# Designing a minibinder for antitermination protein Q

This site on antitermination protein Q from Psychrobacter mixes hydrophobic helix surfaces with charged side chains and a loop near the N-terminus. The chemical problem is to cover the nonpolar surface without stranding polar groups away from water or a partner.

Target sequence: MTYSLDLEVQNLLASWGHWVLADGTGLGYTSPMAMLMRGHVVEKSKPRTTMFITDDEALKIEGLVTILCEHKPLEGKILRLKYIDQMSDRAIAREYLTPLKYGEDSDKQVSSHQAAQLIANAEGFITGLIISKSRHQ

Starting binder, 64 residues: PSERERGRERLRRDFPDVSDRNIEDLLETVIRRGVIAELLGDNIADFAPYLAVLLFIIEMRNGQ

All structures and changes in binding described here are computed predictions, not measurements. Each candidate is built on and compared with the current lead, initially the starting binder.

## G41S

What does a small polar side chain do in a binder loop?

Result: G41S leaves predicted binding essentially unchanged. Neither glycine nor serine makes steady contact with the target, and the starting binder remains the lead.

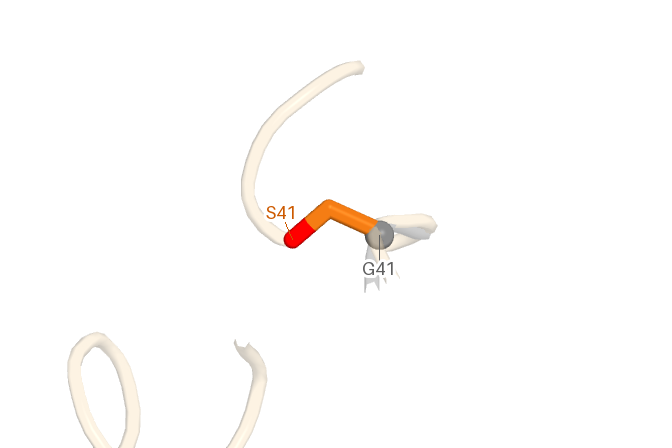
G41S, with no target residue near enough to draw; close-ups show old side chains in gray, new ones in orange and target residues in blue. Dashes in these pictures mark polar contacts in a single prediction; the text counts only contacts that most of the models share.

## A52M/R61A

What follows from lengthening one side chain of binder helix 4 and shortening another?

Result: With A52M/R61A, predicted binding is about the same, and neither change is kept. Met52 retains alanine's contacts and adds packing against target Ser134, while position 61 still grazes target Glu57. The binder shifts, however, and its Pro49 leaves target Ile131, possibly offsetting any gain.

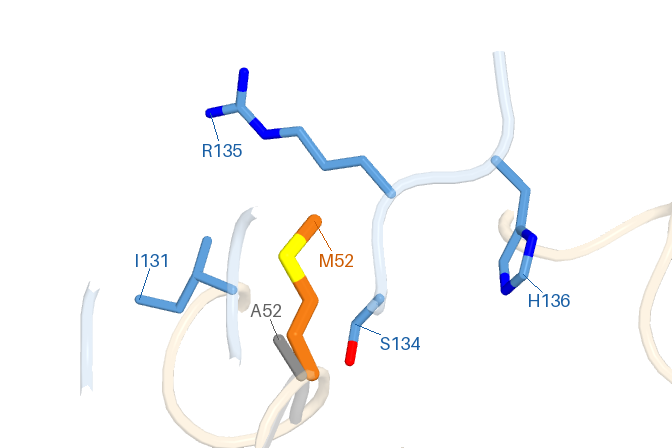
A52M beside target Ile131, Ser134, Arg135 and His136.

## M60I

How does a branched side chain compare with flexible methionine?

Result: M60I is predicted to weaken binding. Binder Met60 lies against target Glu57, Lys60 and Ile61, whereas isoleucine misses Ile61. Methionine stays, its longer reach probably giving access to that hydrophobic partner.

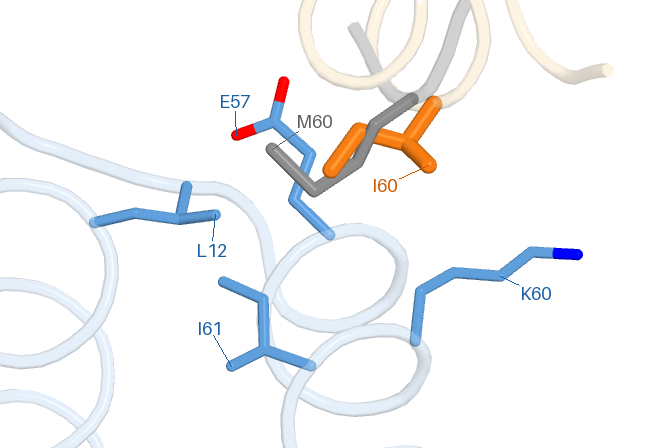
M60I with target Leu12, Glu57, Lys60 and Ile61.

## R33E/A48R

What if one positive charge is reversed and another introduced?

Result: R33E/A48R underperforms in silico and is dropped. Binder position 33 loses its salt bridge to target Glu8, which glutamate may repel, and position 48 leaves target His136. Also gone are binder Tyr50's hydrogen bond to Glu8 and binder Val53's contact with target Ile130. Either change could be responsible.

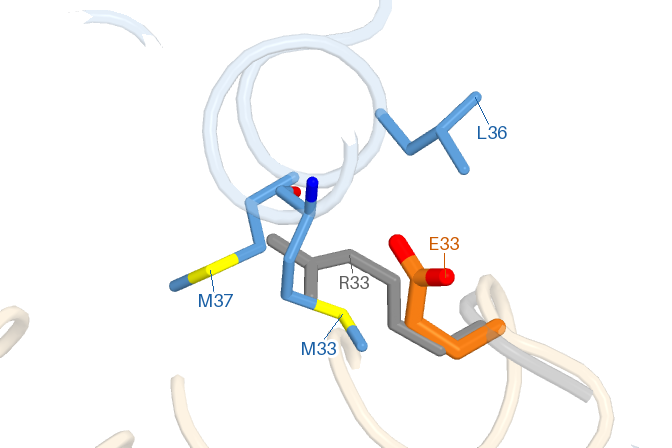
R33E near target Met33, Leu36 and Met37, with the old binder laid onto the new pose.

## G41S/P49D

How does the loop serine fare alongside an aspartate early in helix 4?

Result: Predicted binding is improved by G41S/P49D, which becomes the current lead. Asp49 touches target Ile131 as proline did. Elsewhere, binder Ala45 gains a backbone hydrogen bond to target Tyr3, and binder Leu54 meets target Glu8. Since G41S alone was neutral, P49D is the likelier cause, perhaps because removing the rigid proline lets the nearby backbone settle.

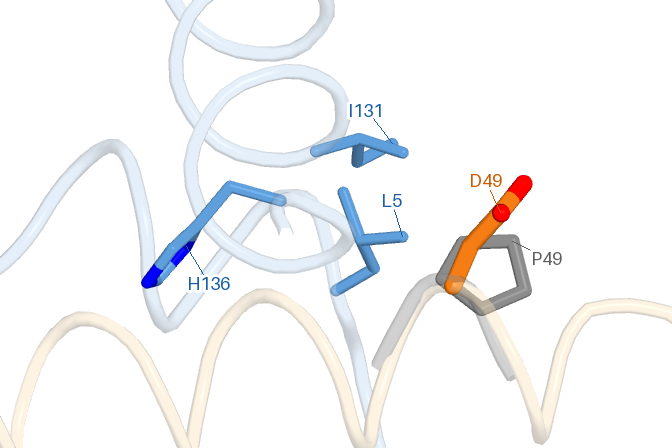
P49D with target Leu5, Ile131 and His136.

## E38S/A48S

What do serines do at these positions in helices 3 and 4?

Result: E38S/A48S performs much like the current lead in silico and is not adopted. Binder Ser48 and Asp49 form a hydrogen bond and a salt bridge, respectively, with target Arg135. In apparent trade, Ser38 only brushes target Tyr3, and backbone hydrogen bonds to target Tyr3 and Lys60 disappear.

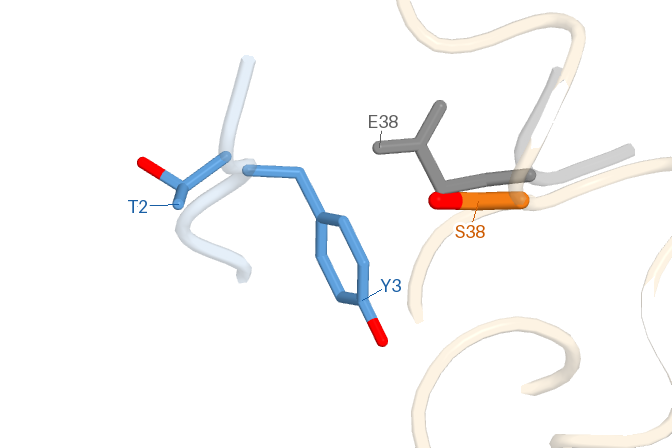
E38S beside target Thr2 and Tyr3.

## R33K

Does the kind of positive side chain matter here?

Result: R33K is predicted to strengthen binding and is carried forward. Lysine preserves the salt bridge to target Glu8. Binder Asp49 now pairs with target Arg135, and binder Phe56 reaches target Lys133, so the benefit may be indirect.

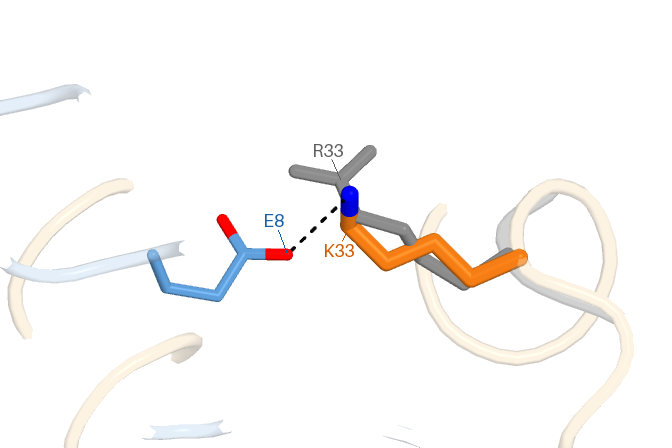
R33K facing target Glu8.

## K33R/I58V

What happens when arginine returns and a helix 4 isoleucine is trimmed?

Result: K33R/I58V outperforms the current lead in silico and replaces it. The salt bridge to target Glu8 persists, while binder Phe56 leaves target Lys133. Only I58V separates this candidate from the earlier G41S/P49D lead, which points to valine as the helpful change. The contacts do not explain why, since neither residue at position 58 steadily touches the target.

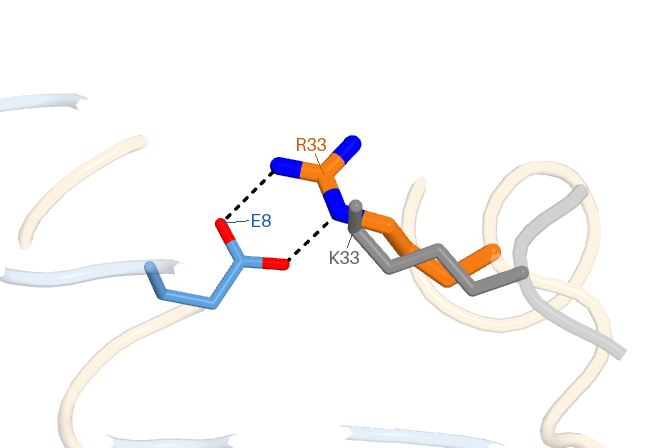
K33R facing target Glu8.

## A48V/F56M

What comes of enlarging an alanine while exchanging an aromatic ring for methionine?

Result: Predicted binding is sharply reduced by A48V/F56M, so the lead stands. Met56 still meets target Leu64 and Ile130 but loses Leu12, and Val48 merely skims target Arg135. Phenylalanine's broad ring plausibly spans this hydrophobic patch better, though the two effects are not separated.

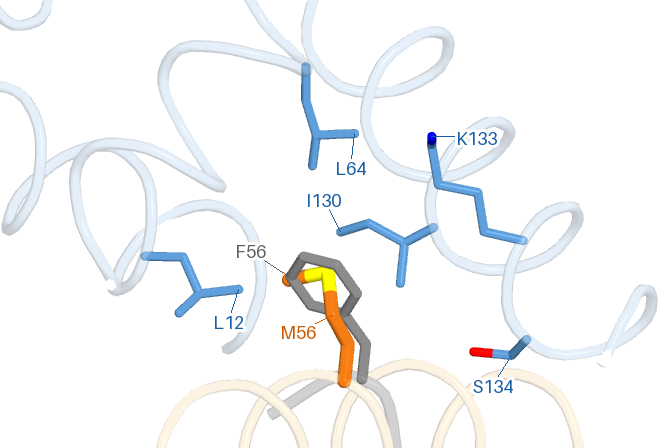
F56M among target Leu12, Leu64, Ile130, Lys133 and Ser134.

## L55S/I57V

How does helix 4 respond to smaller side chains, one of them polar?

Result: By the model, L55S/I57V is far less likely to bind, and it is discarded. Ser55 loses leucine's faint contact with target Ser134, while Val57 still touches target Leu12. These modest differences hardly explain the drop; poorer helix stability or internal packing may contribute.

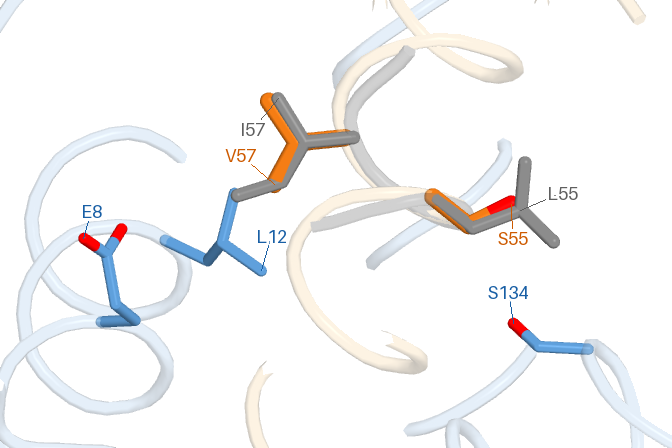
L55S/I57V with target Glu8, Leu12 and Ser134.

## L54H

What does a polar ring do beside target Glu8?

Result: L54H is predicted to weaken binding greatly, so leucine stays. Histidine makes fuller contact with Glu8, but binder Tyr50 loses its hydrogen bond to that glutamate and its contact with target Leu5. The new ring may be disturbing its neighbor's fit.

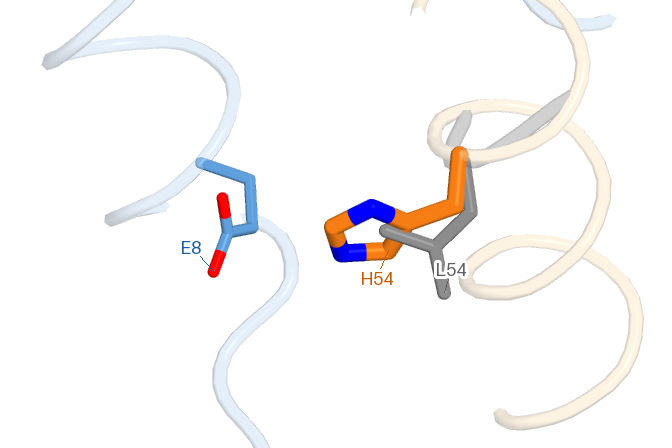
L54H beside target Glu8.

## F47M/F56N

What if the phenylalanines of helix 4 become methionine and asparagine?

Result: F47M/F56N underperforms severely in silico and is set aside. In the lead, Phe47 rests against target Tyr3, and Phe56 against target Leu12, Leu64 and Ile130. The candidate cannot be placed reliably, so its contacts are unknown, but a small polar amide would probably suit that hydrophobic patch poorly.

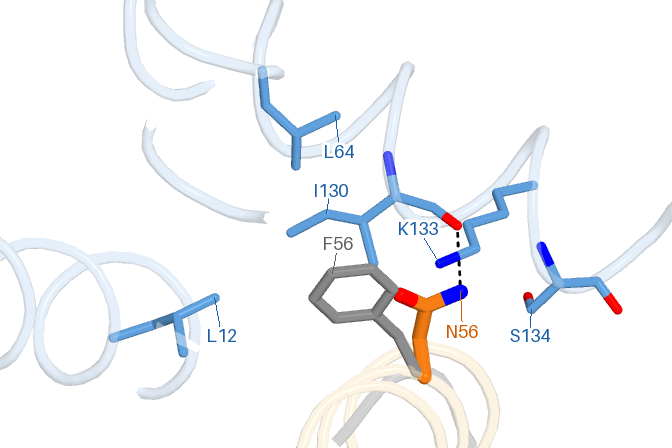
F56N with target Leu12, Leu64, Ile130, Lys133 and Ser134.

## R33A/A48Y

What is the effect of removing a charge and adding an aromatic ring?

Result: R33A/A48Y greatly reduces predicted binding and is not kept. Ala33 cannot form the salt bridge to target Glu8, and Tyr48 offers only a glancing contact with target Arg135. As with R33E/A48R, binder Tyr50 loses its hydrogen bond to Glu8. A positive residue at 33 may support that bond, although both candidates also enlarge position 48.

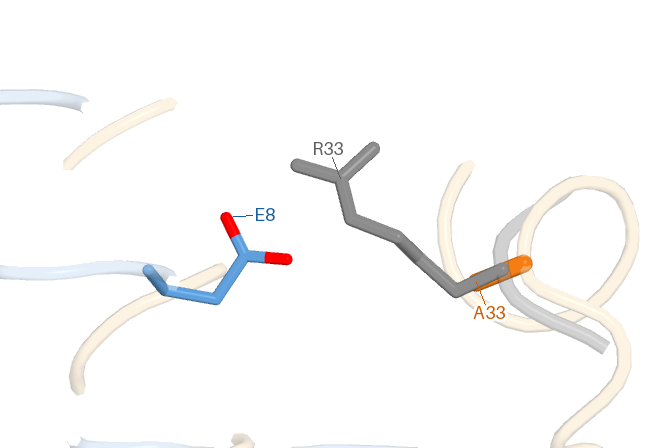
R33A with target Glu8.

## F56I/M60K

How do isoleucine and lysine fare one helical turn apart?

Result: F56I/M60K is much less likely to bind, by the model, and the lead is retained. No dependable placement emerges for this candidate. Isoleucine may underfill the patch that binder Phe56 covers, and lysine may bring charge too near target Ile61 and Lys60, but both ideas are conjecture.

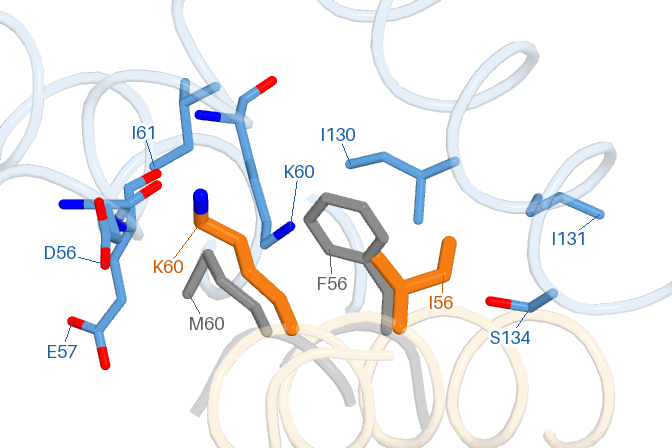
F56I/M60K laid onto the earlier design's pose, near target Glu57, Lys60, Ile61 and Ile130.

## F47L/Q64N

What do an aliphatic residue at 47 and a shorter amide at the binder's end do?

Result: Predicted binding is reduced with F47L/Q64N, which is dropped. Leu47 still touches target Tyr3 and adds a backbone hydrogen bond, yet binder Glu38 and Ile44 both leave that tyrosine. Asn64 also lacks glutamine's backbone hydrogen bond to target Lys60. Losses at either end could matter.

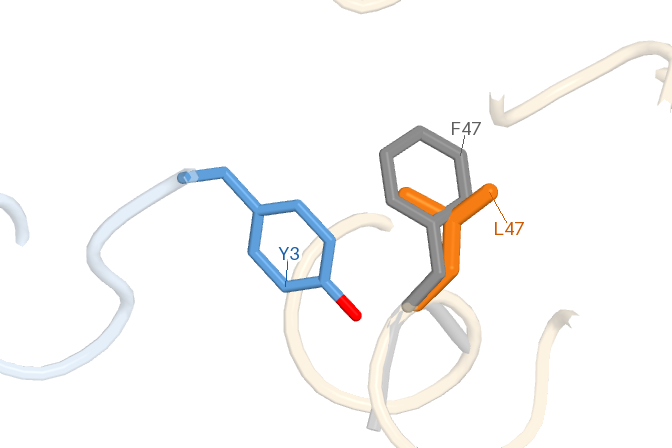
F47L beside target Tyr3.

## D46W

What happens when a loop aspartate becomes a bulky aromatic residue?

Result: D46W underperforms the current lead in silico and is not retained. Aspartate lightly touches target Tyr3, whereas tryptophan finds no steady partner. Binder Ile57 gains contact with target Glu8, but binder Val35, Glu38 and Ile44 all lose Tyr3, suggesting that the loop helps shape the cradle around it.

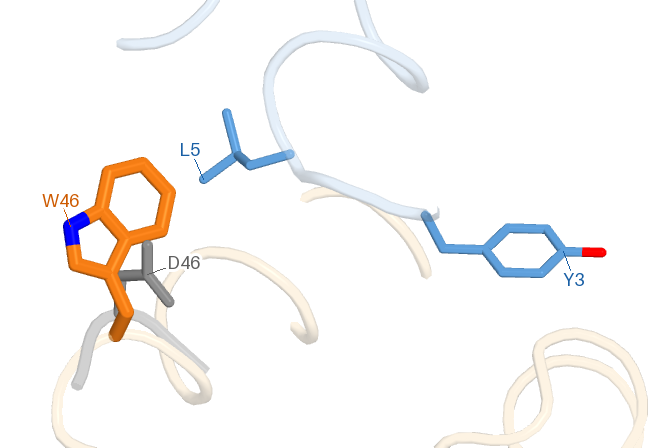
D46W near target Tyr3 and Leu5.

## D46I/G63D

What if that aspartate becomes isoleucine and another appears near the binder's end?

Result: D46I/G63D is predicted to weaken binding, leaving the lead in place. Ile46 brushes target Tyr3 and Leu5, and position 63 still grazes target Lys60. Binder Ile44 again loses Tyr3, hinting at a disturbed loop, though G63D may share responsibility.

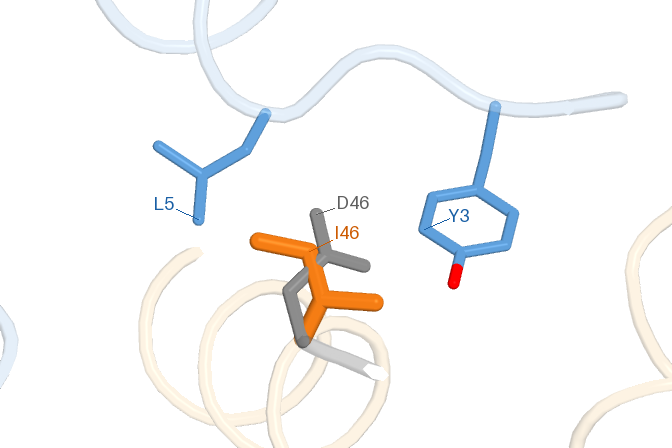
D46I near target Tyr3 and Leu5.

## D17E

Does the length of this acidic loop residue matter?

Result: Predicted binding is effectively unchanged by D17E, and aspartate stays. Both residues lie against target Gln137. Binder Ile44 loses target Tyr3 here too, so that loss alone probably does not explain the preceding declines.

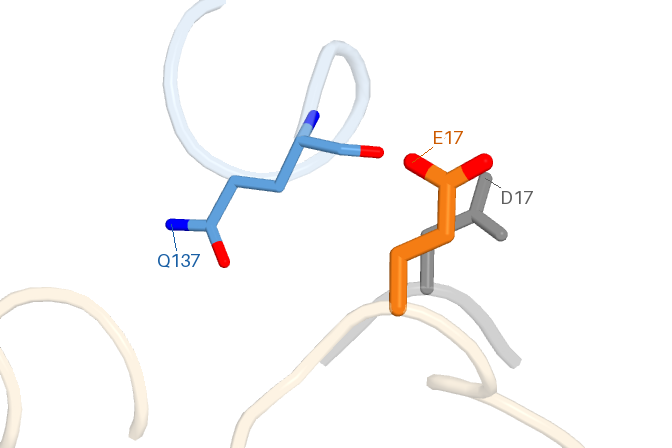
D17E beside target Gln137.

## G41S/P49D/I58V: the final design

The best design overall: PSERERGRERLRRDFPDVSDRNIEDLLETVIRRGVIAELLSDNIADFADYLAVLLFIVEMRNGQ

It carries G41S/P49D/I58V, with position 33 back at arginine. It far outperforms the starting binder in silico, and its interface is predicted with confidence.

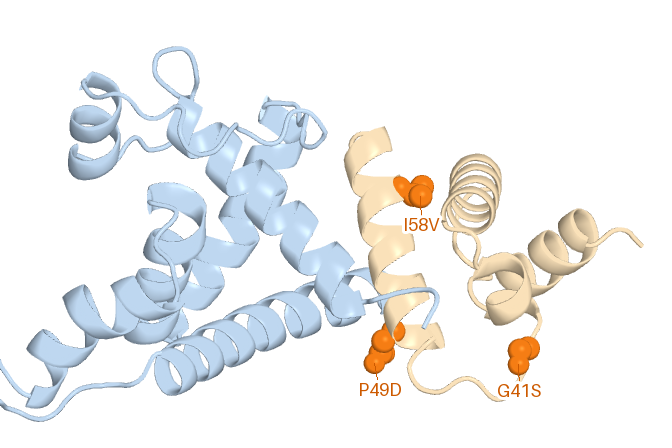
The final complex, with the target pale blue, the binder pale orange and side chains that differ from the start as orange spheres.

## What this target wants from a binder

The predictions favor a hydrophobic face on binder helix 4: aromatic Phe56 across target Leu12, Leu64 and Ile130, and long, unbranched Met60 reaching target Ile61. Binder Val53 and Ile57 extend this face over target Leu5, Val9 and Leu12.

They also favor giving target Glu8 a positive partner at binder position 33, arginine or lysine, and a hydrogen bond from binder Tyr50. Target Tyr3 sits among binder Val35, Glu38, Ile44, Phe47 and Tyr50, with a backbone hydrogen bond from Ala45. Binder Asp49 and Val58 appear to help indirectly.

By the model, the changes to avoid in the binder are histidine at 54, isoleucine at 60 and tryptophan at 46. Paired changes also argue, less directly, against replacing Phe56 or Phe47, removing the positive charge at 33, or shrinking Leu55 and Ile57 together.